Researcher: This site on FliS, a flagellar secretion chaperone from Gammaproteobacteria, mixes hydrophobic and charged side chains on its helices. How can a nanobody cover the greasy ones without leaving buried charges unpartnered?

The target sequence is: MFTEESGFDAYQQVDVEAQAAAASPYQLVLMLIEGFLDTLTRAEGHMEAKRFKEKGEAIARCLDIIGGLNSALDMERGGEMAEQMNRLYDFCSLRLFEASTGNDATKLAEVREVMTNIQEGWKNFGVAHGNN

The starting nanobody is: QVQLVESGGGLVQPGRSLRLSCAASGYNIRHRIMAWYRQAPGKQRELVASITSRGSTNYADSVKGRFTISRDNGKNTVYLQMNSLKPEDTAVYYCNVNGSRYWGQGTQVTVSS

Predicted structure:
Amino acid sequence: MFTEESGFDAYQQVDVEAQAAAASPYQLVLMLIEGFLDTLTRAEGHMEAKRFKEKGEAIARCLDIIGGLNSALDMERGGEMAEQMNRLYDFCSLRLFEASTGNDATKLAEVREVMTNIQEGWKNFGVAHGNN
Amino acid sequence: QVQLVESGGGLVQPGRSLRLSCAASGYNIRHRIMAWYRQAPGKQRELVASITSRGSTNYADSVKGRFTISRDNGKNTVYLQMNSLKPEDTAVYYCNVNGSRYWGQGTQVTVSS
């Protein structure tokens, strides 16, 4: 079952740009990153146990979460940060796809490192700007 | 309900071209990796081409330089332009989103003299 990120996008629609920061974009991104890392851990476990069907399903869910993170970026103002984040998500998406098709755990490890760094960056941004 | 519908297959002579389409409904392809796979009789399904949300592409060695994957997010559709077709390209072609379990019915491509 695919996650319905377009429903999230509709809920996150910002008719008044001044109120976007008050609602959820920060919290939504953090929730998605946390869900991503949990799901990635499941994929790593399945790959180690050679449960390749379950691994493929977990990786496909990780890719759906990346789609949600990209959709959340589309709802924020653009700029260099959004573009950099989009490139990082694209890199992770490619690595996840390659990990799934090639059963390559090293690509999952690369993705975990990038996403963990992104998570820390978001947490530090939230602390500095009062978003906890 | 998520649906992927492939079309554009057919019988063609070697050296000719075909363009496959995959229309998605119930699902937005904008931020997903889209891919084309193919399965010849008696063989395993193989990845042919993939395209990321930002347009980065990858191809199987057997089709590099001959096939081009593209996407039109506004039409929620993915394409595979197949040039210089060879008999070994004969297969059922399937599109797929994110490597998921969702598959369409496929479209038959037959390259024969």

Modeller: All structures and binding outcomes here are computed predictions, not measurements. Numbering runs sequentially along each chain, without an antibody scheme.

Researcher: Is the nanobody with Arg30Lys, Arg54Leu and Gly99Leu predicted to bind more strongly?

Modeller: Yes, far more strongly, and it becomes the baseline. In CDR3, Leu99 lies against target Leu63 and Phe97, where glycine offered little. In CDR2, Leu54 gives up a salt bridge to target Glu83, but removes a positive charge beside Arg87 and gains a backbone hydrogen bond to Asp90. CDR1's Lys30 loses arginine's bridge to target Asp74. Better packing and less repulsion probably outweigh those losses, though no substitution is isolated.

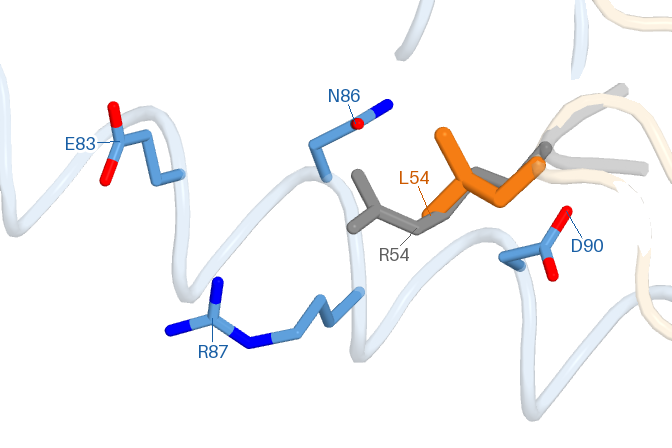
Arg54Leu beside target Glu83, Arg87 and Asp90, with the old side chain gray, the new orange and target residues blue. The close-ups each come from a single predicted structure, whose polar contacts are dashed; the text follows the consensus of the predictions, so the two can differ.

Researcher: Are Ile33Tyr, Ser53Asn and Ser100Arg expected to increase affinity?

Modeller: No, a large decrease is expected, and no reliable pose emerges. In the baseline, CDR1's Ile33 touches target Leu63 and Phe97, while Ser53's backbone bonds to target Asp90. Tyrosine may be too bulky here.

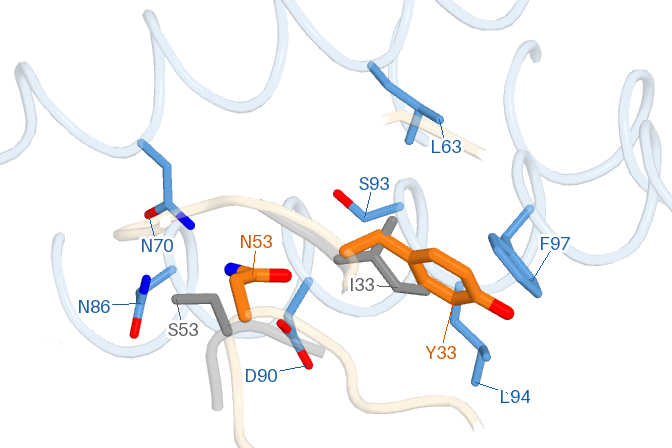
Ile33Tyr and Ser53Asn overlaid on the earlier pose, near target Leu63, Asp90 and Phe97.

Researcher: I need something at least as good as the baseline. Does His31Gln with Arg32Glu and Asn98Arg clear that bar?

Modeller: No, it is predicted to fall far short, with no dependable placement. The original CDR1 pair touches target Gly67, Asn70 and Ser71, and Asn98 hydrogen-bonds to target Leu63 and Asp64. Disturbing both patches may be too much.

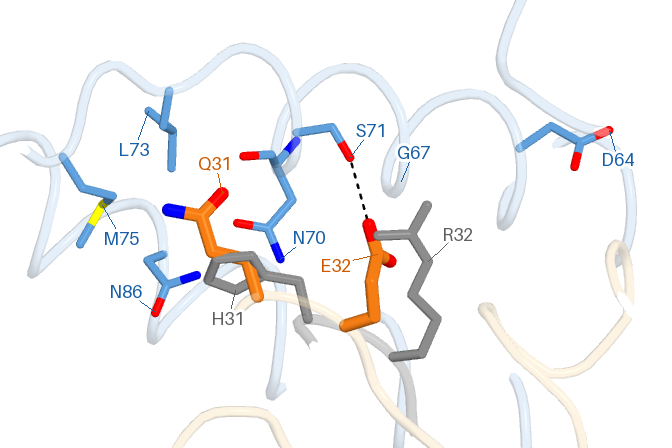
His31Gln and Arg32Glu near target Asp64, Gly67, Asn70 and Ser71.

Researcher: Is the candidate with Asn28Ser and Ser100Arg predicted to bind more strongly?

Modeller: No, it appears far weaker. Binder position 28 has no stable contact either way. Arg100 gains a salt bridge to target Asp64, but binder Arg101 now sits near target Lys53. That repulsion might contribute.

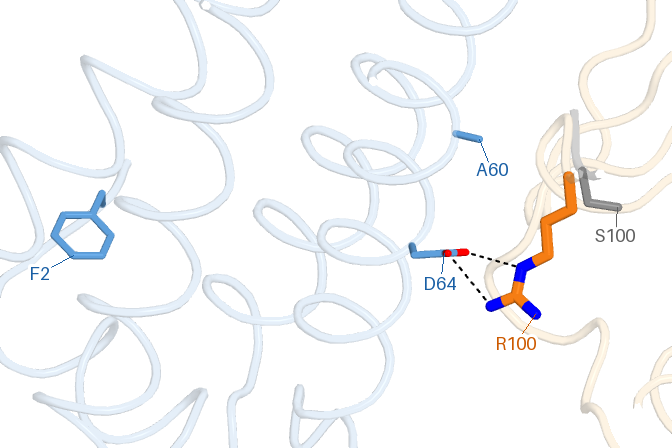
Ser100Arg near target Phe2, Ala60 and Asp64.

Researcher: Should Ile33Leu, Leu54Ile and Arg101Asp raise affinity?

Modeller: No, a large drop is expected. Leu33 keeps target Phe97 but loses Leu63. Ile54 loses target Asn86, Arg87 and the backbone bond to Asp90, perhaps because it branches closer to the backbone. Asp101 approaches the like-charged target Glu57.

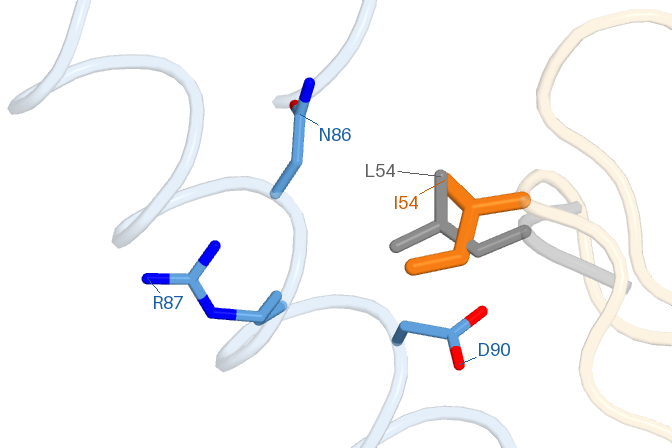
Leu54Ile beside target Asn86, Arg87 and Asp90.

Researcher: Does Ile33Val with Ala35Gly and Ser50Ala at least equal the baseline?

Modeller: Yes, it roughly matches it in prediction, but is not carried forward. Val33 and Ala50 still touch target Phe97, while Gly35 lets go. Binder Arg101 gains a salt bridge to target Glu57, possibly offsetting the trimmed packing.

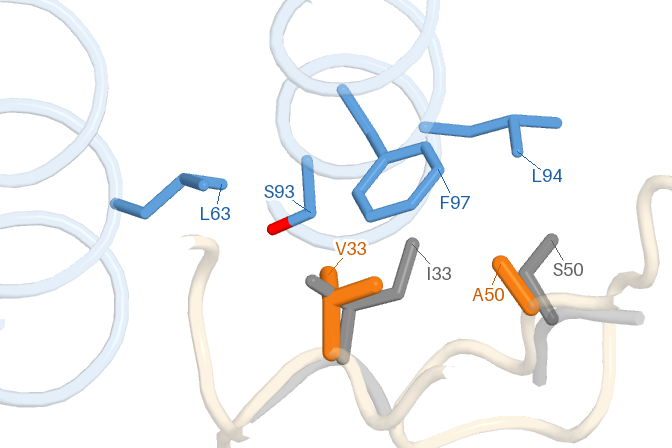
Ile33Val and Ser50Ala near target Leu63, Ser93 and Phe97.

Researcher: Are Ser56Gly, Asn58Tyr and Ser100Val predicted to strengthen binding?

Modeller: No, it appears much weaker. Binder positions 56 and 58 lose their glancing contacts, and Val100 meets the charged target Glu57. Binder Asn98 loses its bond to target Leu63's backbone. Other contacts form, however, so the cause is unclear.

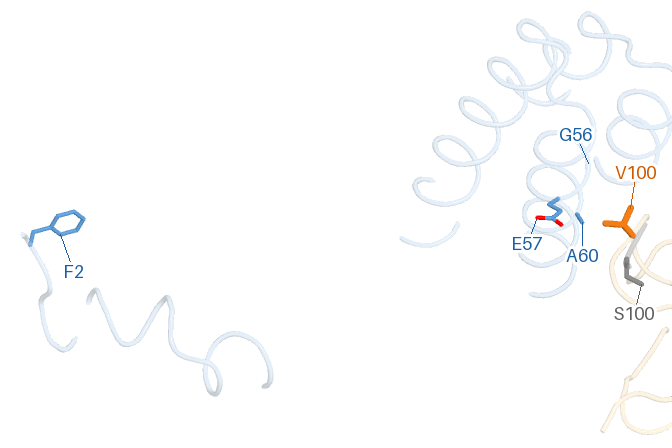
Ser100Val near target Gly56, Glu57 and Ala60.

Researcher: Is higher affinity expected from Leu54Asp and Asn58Trp?

Modeller: No, much lower affinity is expected, and the pose is uncertain. Aspartate would put a negative charge where leucine rests on target Asp90. Tryptophan also adds bulk where asparagine only grazes target Leu94 and Glu98. Either could hurt.

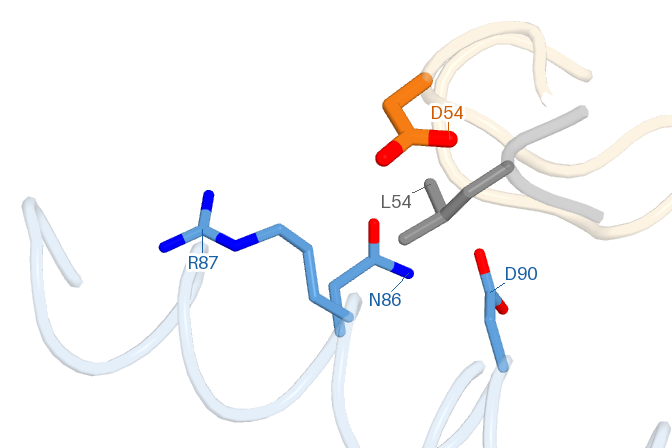
Leu54Asp near target Asn86, Arg87 and Asp90.

Researcher: Does Ser100Arg with Arg101Asp meet the baseline?

Modeller: Yes, it is predicted to surpass it, and becomes the new baseline. Arg100 only brushes target Ala60 and Asp64, and Asp101 has no lasting partner, so contacts explain little. Both substitutions appeared separately in losing candidates. Together they avoid adjacent arginines, which may give CDR3 a more suitable charge.

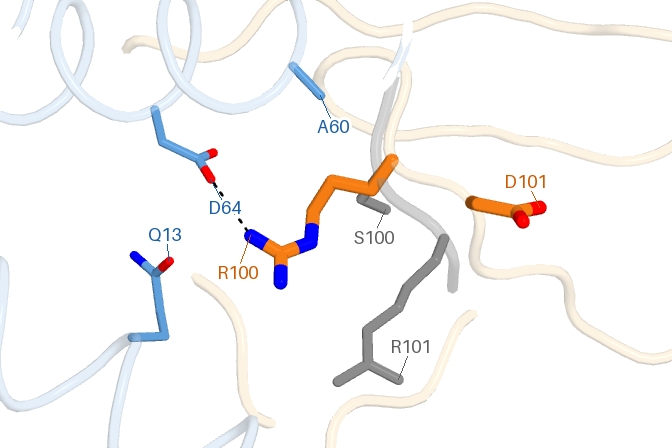
Ser100Arg and Arg101Asp near target Gln13, Ala60 and Asp64, with the old binder overlaid on the new pose.

Researcher: Is stronger binding predicted with Tyr27Thr, Ile33Leu and Leu54Phe?

Modeller: No, it appears far weaker. Thr27 loses tyrosine's hydrogen bond to target Asp64, and Leu33 loses target Leu63. Binder positions 53 and 54 both lose their backbone bonds to target Asp90, although binder Ser56 gains a bond there. The phenyl ring may displace CDR2.

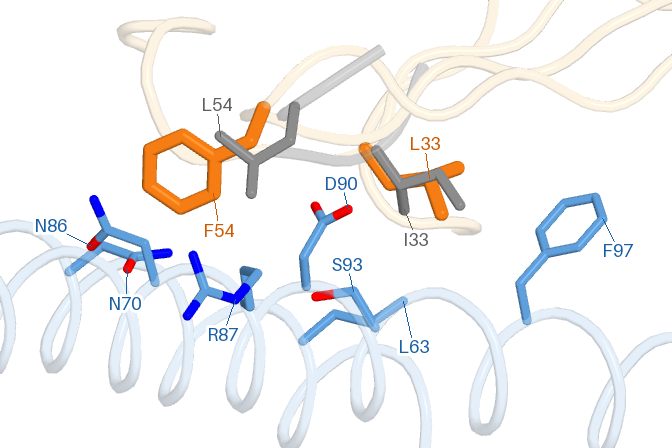
Leu54Phe and Ile33Leu near target Leu63, Asn86, Asp90 and Phe97.

Researcher: Should Tyr27Ile, Asn28Gly and Asn98Gly increase affinity?

Modeller: No, little change is expected, and the baseline stays. The hydrogen bonds from Tyr27 and Asn98 to target Asp64 disappear, but binder Arg32 forms a salt bridge to it. That acid seems to accept alternative partners.

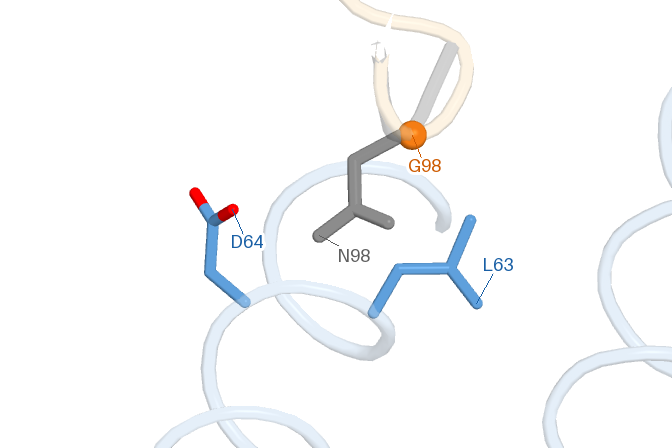
Asn98Gly beside target Leu63 and Asp64.

Researcher: Is the candidate with Arg32Gln, Ile33Leu and Ser53Glu at least as good as the baseline?

Modeller: Yes, it is predicted to be better, and all three carry forward. Glu53 keeps the backbone bond to target Asp90 and adds hydrogen bonds to Asn70 and Asn86, which may repay placing two acids close together. Gln32, like the arginine, makes only marginal contact. Leu33 trades target Leu63 for Ser93 and keeps Phe97, so the earlier losses involving it may reflect the accompanying substitutions.

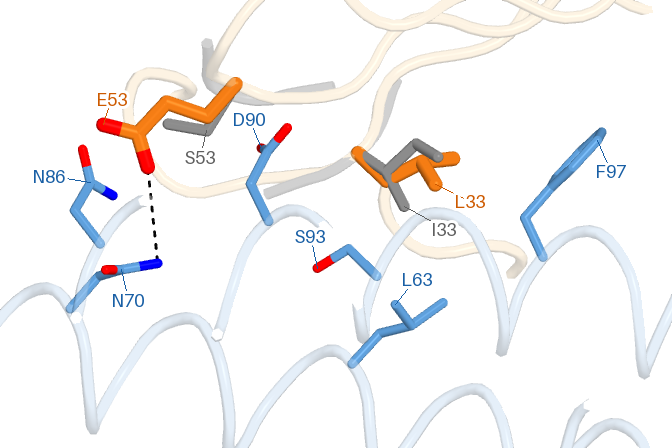
Ile33Leu and Ser53Glu near target Asn70, Asn86, Asp90 and Phe97.

Researcher: Are Tyr27Val, Leu33Tyr and Thr52Ser predicted to tighten binding?

Modeller: No, it appears far weaker, without a trustworthy pose. In the baseline, Tyr27 only skims target Asp64, while Thr52 bonds to target Asp90 and touches Leu94. Crowding by Tyr33 near target Phe97 is again plausible but unproven.

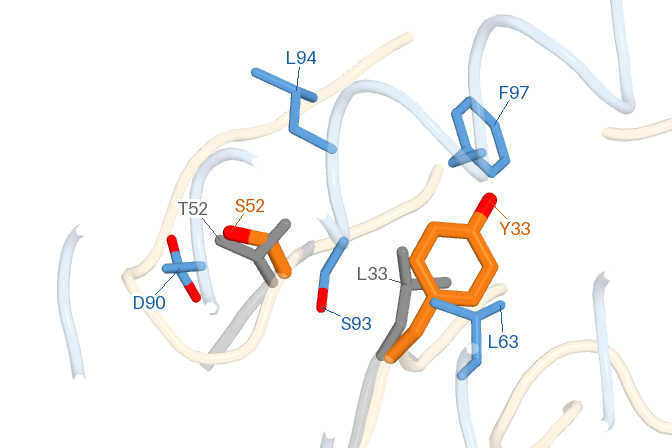
Leu33Tyr and Thr52Ser overlaid on the earlier pose, near target Asp90, Leu94 and Phe97.

Researcher: Is an affinity gain expected from Glu53Asn and Tyr102Lys?

Modeller: No, a decrease is expected. Asn53 retains the backbone bond to target Asp90 but loses Asn70 and Asn86, suggesting that glutamate's reach or charge matters. Binder position 102 has no persistent contact before or after.

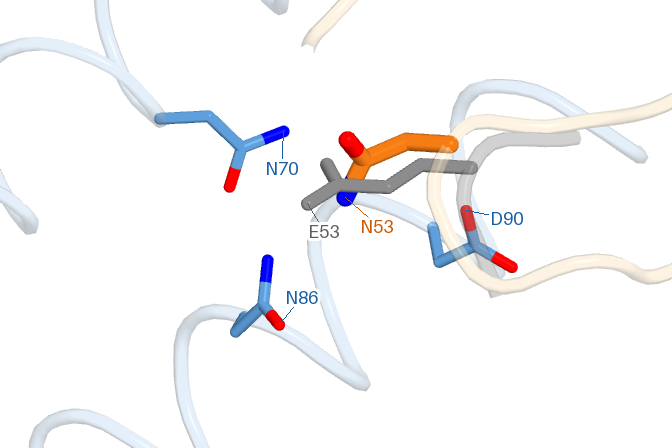
Glu53Asn beside target Asn70, Asn86 and Asp90.

Researcher: Does Asn58Ser with Leu99Phe and Tyr102Asn hold up against the baseline?

Modeller: No, it is predicted to fall short. Ser58 loses asparagine's contact with target Phe97. Phe99 keeps that ring but exchanges target Leu63 for the target's Gly56 and Ser100, while Asn102 stays unengaged. Leucine may fit this hydrophobic patch better.

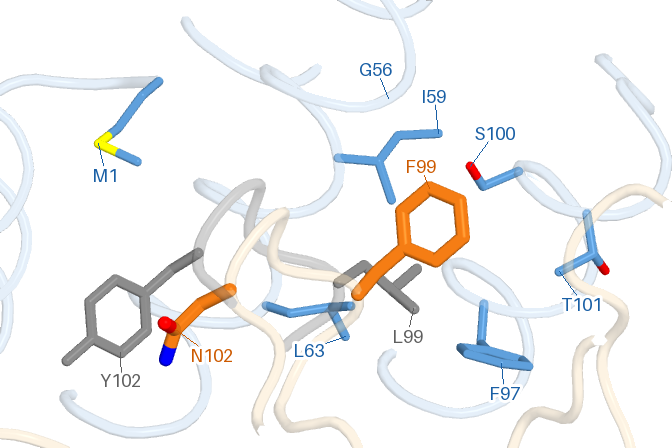
Leu99Phe and Tyr102Asn near target Gly56, Leu63, Phe97 and Ser100.

Researcher: Is the candidate with Leu33Asn and Thr52Lys predicted to bind more strongly?

Modeller: No, it appears much weaker and cannot be placed reliably. Asparagine would put a polar group against target Phe97. Lysine could in principle pair with target Asp90, but may be too long for threonine's place.

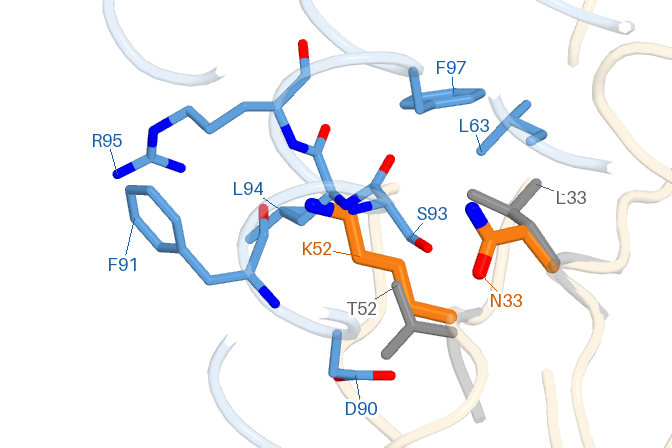
Thr52Lys and Leu33Asn overlaid on the earlier pose, near target Asp90, Leu94 and Phe97.

Researcher: Which design is best overall?

Modeller: The one combining Arg30Lys, Arg32Gln, Ile33Leu, Ser53Glu, Arg54Leu, Gly99Leu, Ser100Arg and Arg101Asp. It is predicted to bind far better than the start, with a confidently modelled interface.

Its sequence is: QVQLVESGGGLVQPGRSLRLSCAASGYNIKHQLMAWYRQAPGKQRELVASITELGSTNYADSVKGRFTISRDNGKNTVYLQMNSLKPEDTAVYYCNVNLRDYWGQGTQVTVSS

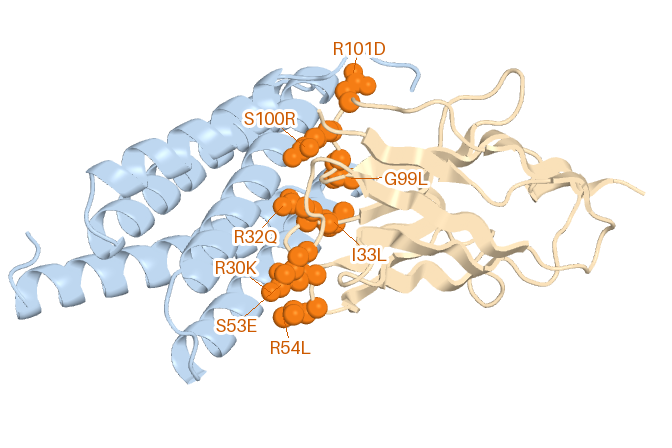
The final complex, with the target pale blue, the binder pale orange and side chains that differ from the start as orange spheres.

Researcher: What does this target want from a binder?

Modeller: The predictions favor aliphatic side chains at binder positions 33 and 99 against target Phe97, with Leu99 also reaching target Leu63. Binder Leu47, Ser50 and Asn58 surround the same ring.

They also favor hydrogen bonds to target Asp90 from binder Thr52 and the backbones of Glu53 and Leu54, with the glutamate reaching target Asn70 and Asn86. Other acids get polar partners too: binder His31 for target Asp74, and binder Asn98 and Arg100 for target Asp64, with the arginine favored alongside binder Asp101.

They disfavor candidates carrying tyrosine or asparagine at 33, lysine at 52, phenylalanine at 99, or isoleucine, aspartate or phenylalanine at 54. Because the substitutions come in groups, each preference remains an inference.